Researcher: An arginine stands out from a helix at this site, with leucines and glutamates nearby. The target is a GlcG/HbpS family heme-binding protein from Pseudomonadota, possibly just one domain of it.

Target sequence: MTLELASQLASQAIATCTAAGFNVSVVVDDRAGQERVASRSDMAGPHTLVAAREKAYTSASSRVSTQALGERSRAPGGPAYLTYIPGFLLLGGGVPVNAGGEVIGAIGVAGAPSGLQDERCALTAIELLKDKISPGNSH

Starting minibinder: SEEDLSPEERFERAERRLAAALKETGSLEEAAERFRGKNPMLLMSLGDFYQELVEEGEIPGSESPEAVRARAAELVRRYYGR

The predicted pose of the binder on its target:
């Protein structure tokens, strides 16, 4: 996860959410869960930046979406203890970024009306930047 | 009028219109084409709208949920990629 790609992902996710009327923060982490970019849109609440950081960290650490991880943790017999890990947030809006089958980092979005819409902003940004994420376009 | 709607209200209206177009046509591609040039996030919701309409018996179900989501993502990349 280069700074250039992380910046493009964050900008695209904010633009996608803003066009839908959602004021969000976006954080992009590398594969070690270390922050490359943090961006808060002008009208996003202060809590959204912390939430986006936790969603990105959770998804980078687990290599799965925070929506899917949250569903697993709440399922009978699932790993409910994940909600107690410091810096984890099991709300939708965190997703891993894959390049050629390898997780290179994660993106977290917070501030849309639901975690599913937070996640859709992230997934849309990933899809729009697919050619830059794919092998041969990493920087 | 649309000038008086907030961006969120316009997006919600567009979502309802996309779901209605999918119900009317029964085709992801035909529905998506009508919304080309709108927020690409709308097309990322097509898989959910398709599944809901199939479960309600409003359109015939011919594809798995995974295949429908993959087609929706491919349409986003086709229409908005670059």
């Amino acid at each position: 996860m280069t700074l250039e790609l992380a910046s493009q992902l964050a900008s695209q996710a904010i633009a996608t959410c803003t066009a839908a009327g959602f004021n969000v923060s976006v954080v992009v982490d590398d594969r070690a869960g270390q922050e490359r970019v943090a961006s808060r849109s002008d009208m996003a609440g202060p809590h959204t930046l912390v939430a986006a950081r936790e969603k990105a960290y959770t998804s980078a650490s687990s290599r799965v979406s925070t929506q899917a991880l949250g569903e697993r943790s709440r399922a009978p017999g699932g790993p409910a203890y994940l909600t107690y890990i410091p810096g984890f947030l099991l709300l939708g809006g965190g997703v891993p970024v894959n390049a050629g089958g390898e997780v290179i980092g994660a993106i977290g979005v917070a501030g849309a009306p639901s975690g599913l819409q937070d996640e859709r902003c992230a997934l849309t940004a990933i899809e729009l930047l697919k050619d830059k994420i794919s092998p041969g376009n990493s920087h | 009028s649309e000038e008086d709607l907030s961006p969120e209200e316009r997006f919600e209206r567009a979502e309802r219109r996309l779901a209605a177009a999918l119900k009317e046509t029964g085709s992801l591609e035909e529905a998506a084409e009508r919304f080309r040039g709108k927020n690409p996030m709308l097309l990322m919701s097509l898989g959910d709208f398709y599944q809901e309409l199939v479960e309600e018996g409003e359109i015939p179900g011919s594809e798995s949920p995974e295949a429908v989501r993959a087609r929706a993502a491919e349409l986003v990349r086709r229409y908005y990629g670059r």

Modeller: That arginine is the target's R120. Every structure and binding effect here comes from prediction, not laboratory measurement.

Researcher: Is the M44V variant, in the binder's third helix, a poorer binder than the starting design?

Modeller: Yes, it is predicted to be far poorer. Methionine rests against target L123 and T124, and with valine no reliable complex emerges. The shorter side chain may leave this interface too little support.

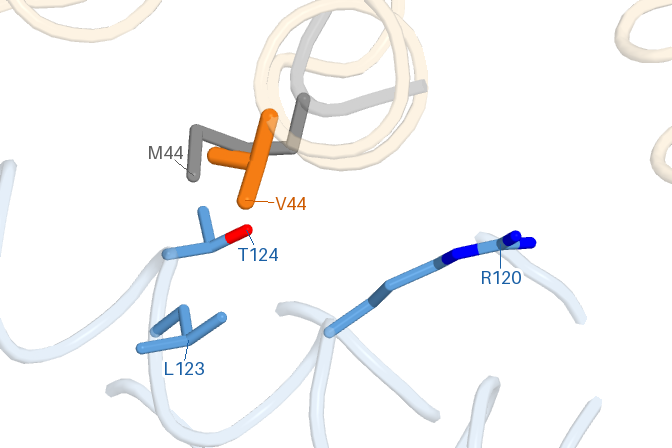
M44V near target R120, L123 and T124, with the old side chain gray, the new one orange and target residues blue. These views use one predicted model apiece and draw its polar contacts as dashes; the text follows the consensus of the predictions, so the two can differ.

Researcher: Is V76I, in the fourth helix, an upgrade or a downgrade?

Modeller: A large predicted downgrade. Valine touches target E127, while the isoleucine variant has no dependable placement. There may be no room for the extra carbon.

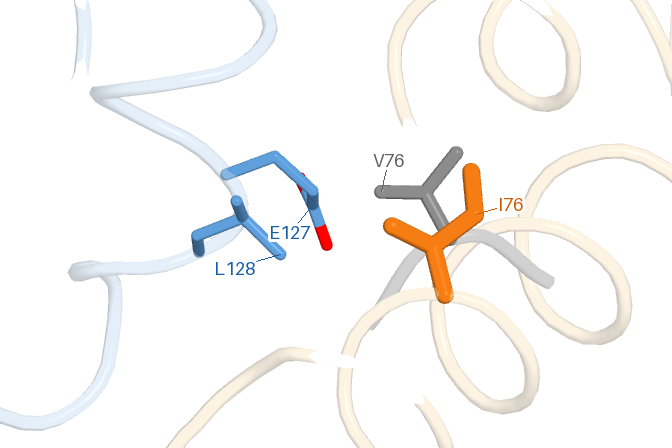
V76I beside target E127 and L128.

Researcher: Does P7Y, in the first helix, enhance affinity?

Modeller: No, predicted affinity is greatly diminished. Proline only grazes target A19, A20 and G21, and with tyrosine the binding arrangement becomes uncertain. The large ring could crowd that edge.

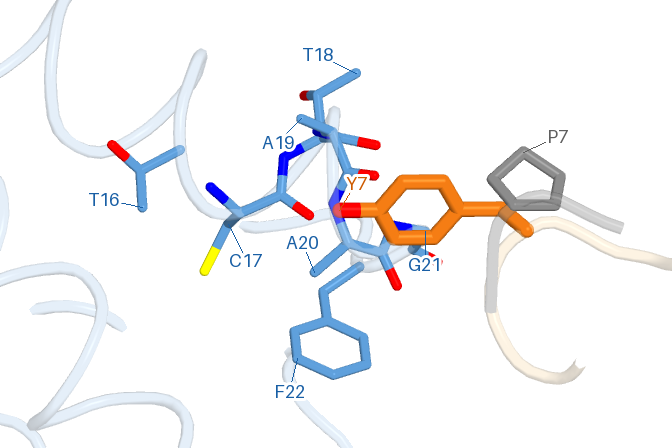
P7Y laid onto the earlier pose, near target A19, A20, G21 and F22.

Researcher: Is Y80R, in the fourth helix, a poorer binder?

Modeller: Yes, much poorer in the predictions. Tyrosine lies against target L128, a hydrophobic partner that probably suits a ring better than a charge. The arginine variant cannot be placed reliably.

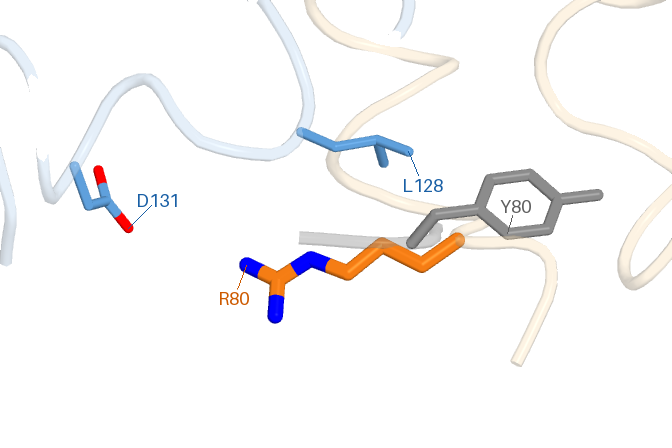
Y80R with target L128 and D131.

Researcher: Is E8R, in the first helix, an upgrade or a downgrade?

Modeller: A predicted upgrade. Glutamate touches target F22, and arginine keeps that contact while also reaching target P113. Its length and flat end plausibly suit these ring-shaped loop residues. E8R enters the working design.

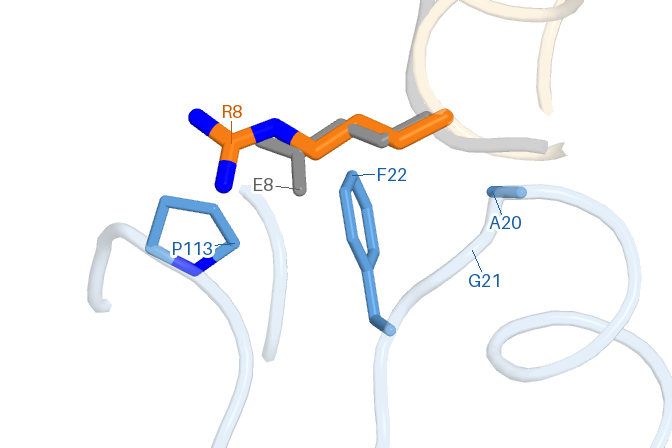
E8R beside target F22 and P113.

Researcher: With R8 present, does M44V enhance affinity?

Modeller: Yes, predicted affinity is greatly enhanced. Here methionine touches target L123, T124 and E127, whereas valine trades E127 for R120. Binder M41 gains target T124, binder D48 lies against R120, and binder R69 forms a salt bridge with target E119. Binder M41 loses target Q117, and binder S45 loses its hydrogen bond to R120.

The compact side chain may let the helices settle together. The same substitution fares badly without R8, so its value depends on the background, though the contacts don't show why. The working design now carries E8R and M44V.

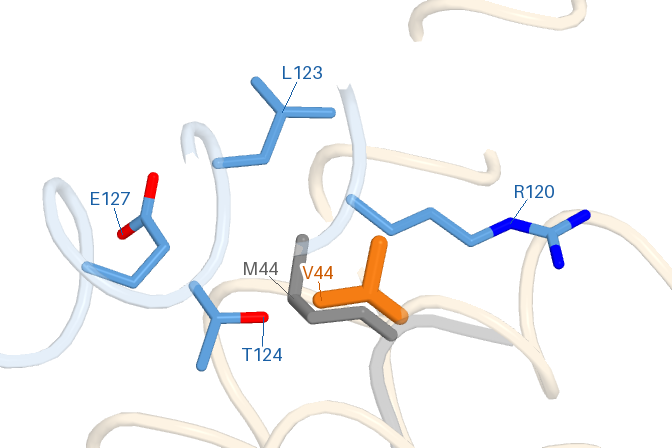
M44V among target R120, L123, T124 and E127.

Researcher: Is E74Y, in the fourth helix, a poorer binder than the working design?

Modeller: No, the predictions make it about equivalent. Neither side chain touches the target consistently, which may be why the ring changes little. E74 stays.

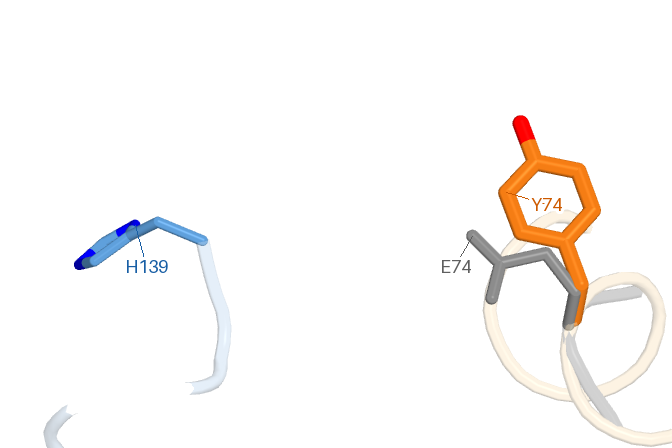
E74Y with target H139.

Researcher: Is D48P, in the third helix, an upgrade or a downgrade?

Modeller: A steep computed downgrade. Aspartate lies against target R120 and pairs with its charge, while proline makes no lasting contact. Binder S45 regains its hydrogen bond to R120, but binder M41 loses target T124, and binder R69 loses target E119 and L123. Proline also disrupts helices, so the lost charge may be only part of the cause.

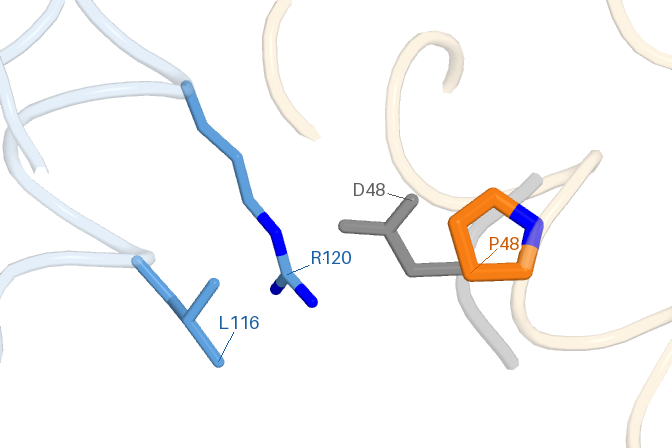
D48P near target L116 and R120.

Researcher: Does M41Q, also in the third helix, enhance affinity?

Modeller: No, it is expected to fall sharply. Methionine nestles among target T16, F22, R120, C121 and T124, and glutamine yields no convincing complex. Its size is similar, so the polar amide probably suits this largely nonpolar pocket poorly.

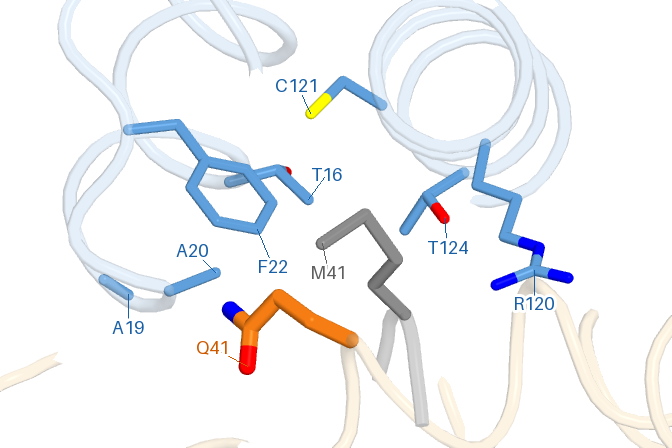
M41Q laid onto the earlier pose, among target T16, F22, R120, C121 and T124.

Researcher: Is R77E, in the fourth helix, a poorer binder?

Modeller: Yes, far poorer as modelled. Arginine touches target K130 and forms a salt bridge with target E127. Glutamate would put like charges together, which may be why no reliable pose appears.

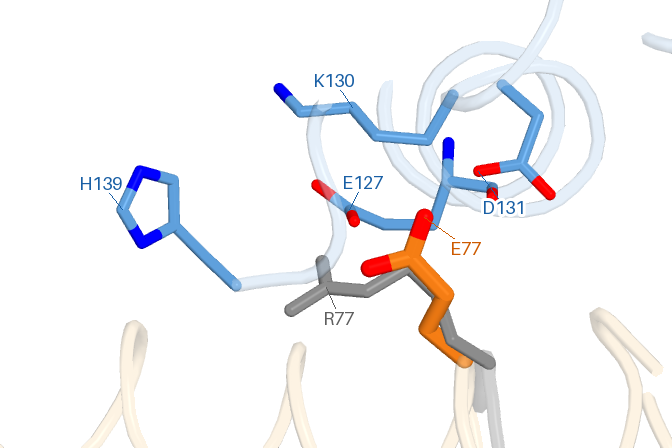
R77E laid onto the earlier pose, near target E127, K130 and D131.

Researcher: Is M41E an upgrade or a downgrade?

Modeller: A large predicted downgrade, with no trustworthy placement. Replacing methionine would bury a charge beside target F22 and C121, a cost that nearby R120 apparently cannot repay.

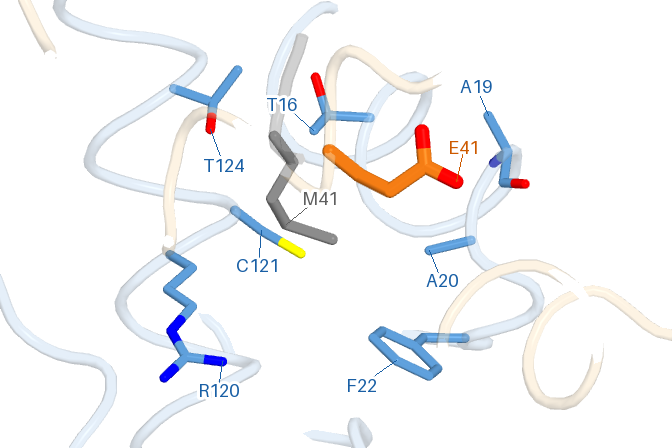
M41E laid onto the earlier pose, among target T16, F22, R120 and C121.

Researcher: Does R69K, in the fourth helix, enhance affinity?

Modeller: No, predicted affinity is diminished. Arginine pairs with target E119 and leans on target L123, while lysine holds neither steadily. Binder M41 exchanges target T124 for Q117, and binder V76 loses target L128. The charge is unchanged, so arginine's reach and broad end seem to matter.

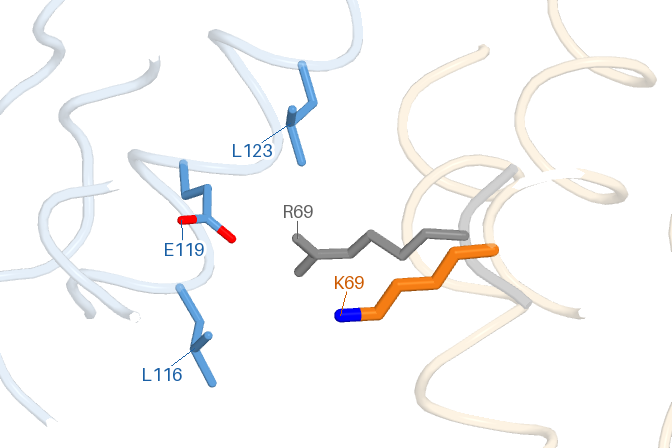
R69K near target E119 and L123.

Researcher: Is M41D a poorer binder?

Modeller: Yes, it is predicted to be much poorer and has no credible pose. Aspartate is short and charged, so it probably cannot replace methionine's nonpolar contact with target F22 and C121.

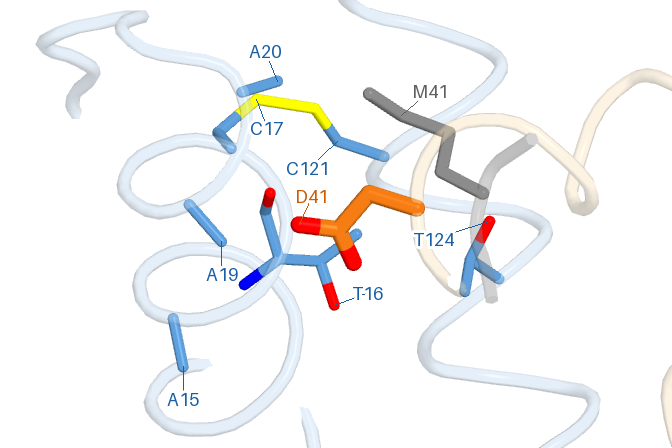
M41D laid onto the earlier pose, near target T16, C121 and T124.

Researcher: Is V44S an upgrade or a downgrade?

Modeller: A major downgrade in the predictions. Serine still touches target R120 and adds hydrogen bonds with R120 and target T124, but gives up valine's contact with target L123. Binder F11 loses target F22, binder E15 loses its salt bridge to R120, and binder M41 exchanges T124 for target Q117. The new bonds apparently do not make up for a snug nonpolar fit.

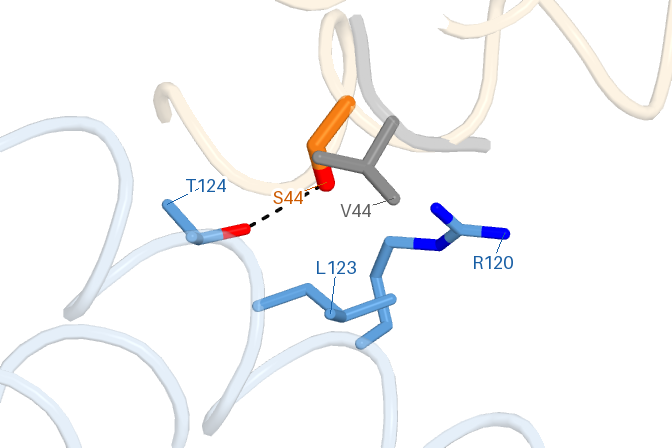
V44S beside target R120, L123 and T124.

Researcher: Does E74D enhance affinity?

Modeller: No, computed affinity is greatly diminished. Neither residue contacts the target steadily, though binder M41 loses target T124. The contacts don't explain so large a drop. Aspartate favors helices less than glutamate or tyrosine does, which might contribute.

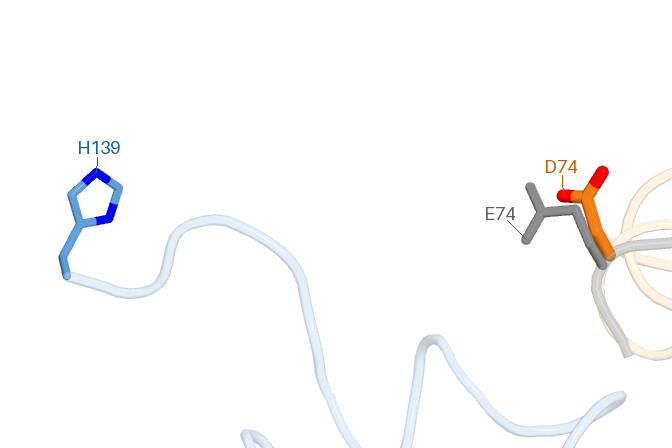
E74D with target H139.

Researcher: Is M41F a poorer binder?

Modeller: Yes, far poorer by prediction, with no dependable complex. Phenylalanine is hydrophobic, but its rigid ring may not fit where methionine bends between target T16, F22 and C121. Given the polar variants too, both shape and chemistry appear to count here.

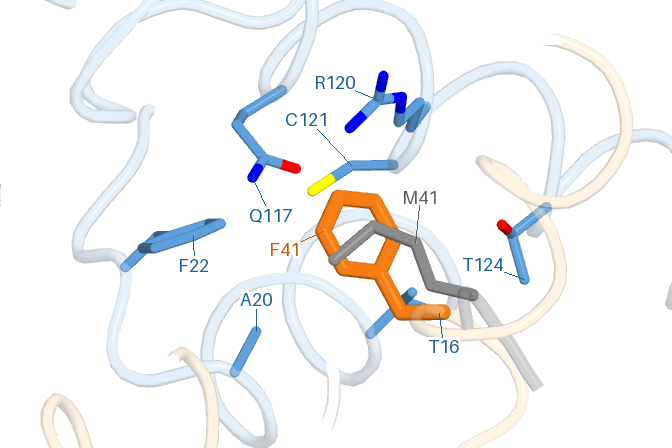
M41F laid onto the earlier pose, among target T16, F22, R120, C121 and T124.

Researcher: Which design is best overall?

Modeller: The one carrying E8R and M44V. It is predicted to bind far better than the start, with a confidently modelled interface.

Final sequence: SEEDLSPRERFERAERRLAAALKETGSLEEAAERFRGKNPMLLVSLGDFYQELVEEGEIPGSESPEAVRARAAELVRRYYGR

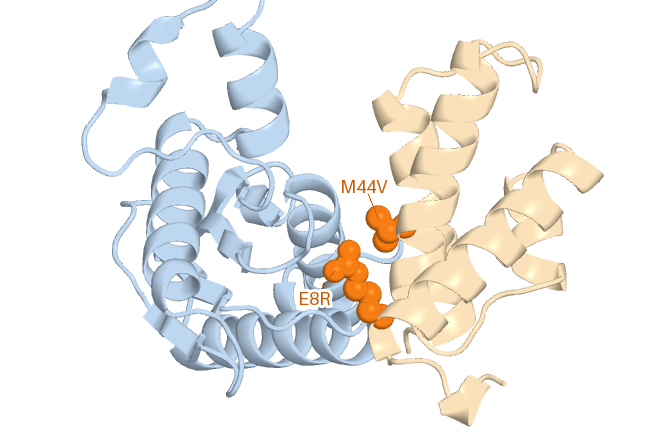
The final complex, with the target pale blue, the binder pale orange and the side chains at E8R and M44V as orange spheres.

Researcher: What does this target want from a binder?

Modeller: The predictions favor a closely fitted nonpolar center: flexible M41 in the pocket by target F22 and C121, and compact V44 against target L123 and T124, provided R8 is there too, reaching target F22 and P113. Binder F11 and P40 add nonpolar contact, and binder N39 hydrogen-bonds to the backbone of target T16.

Around that center they favor complementary charges: binder E15 and D48 for target R120, and arginines at binder positions 69 and 77 for target E119 and E127.

They disfavor polar or aromatic replacements at binder position 41, serine at 44, proline at 48, lysine at 69, an acid at 77, and aspartate at 74 despite its lack of steady contact. In the starting background, they also argue against tyrosine at 7, isoleucine at 76 and arginine at 80.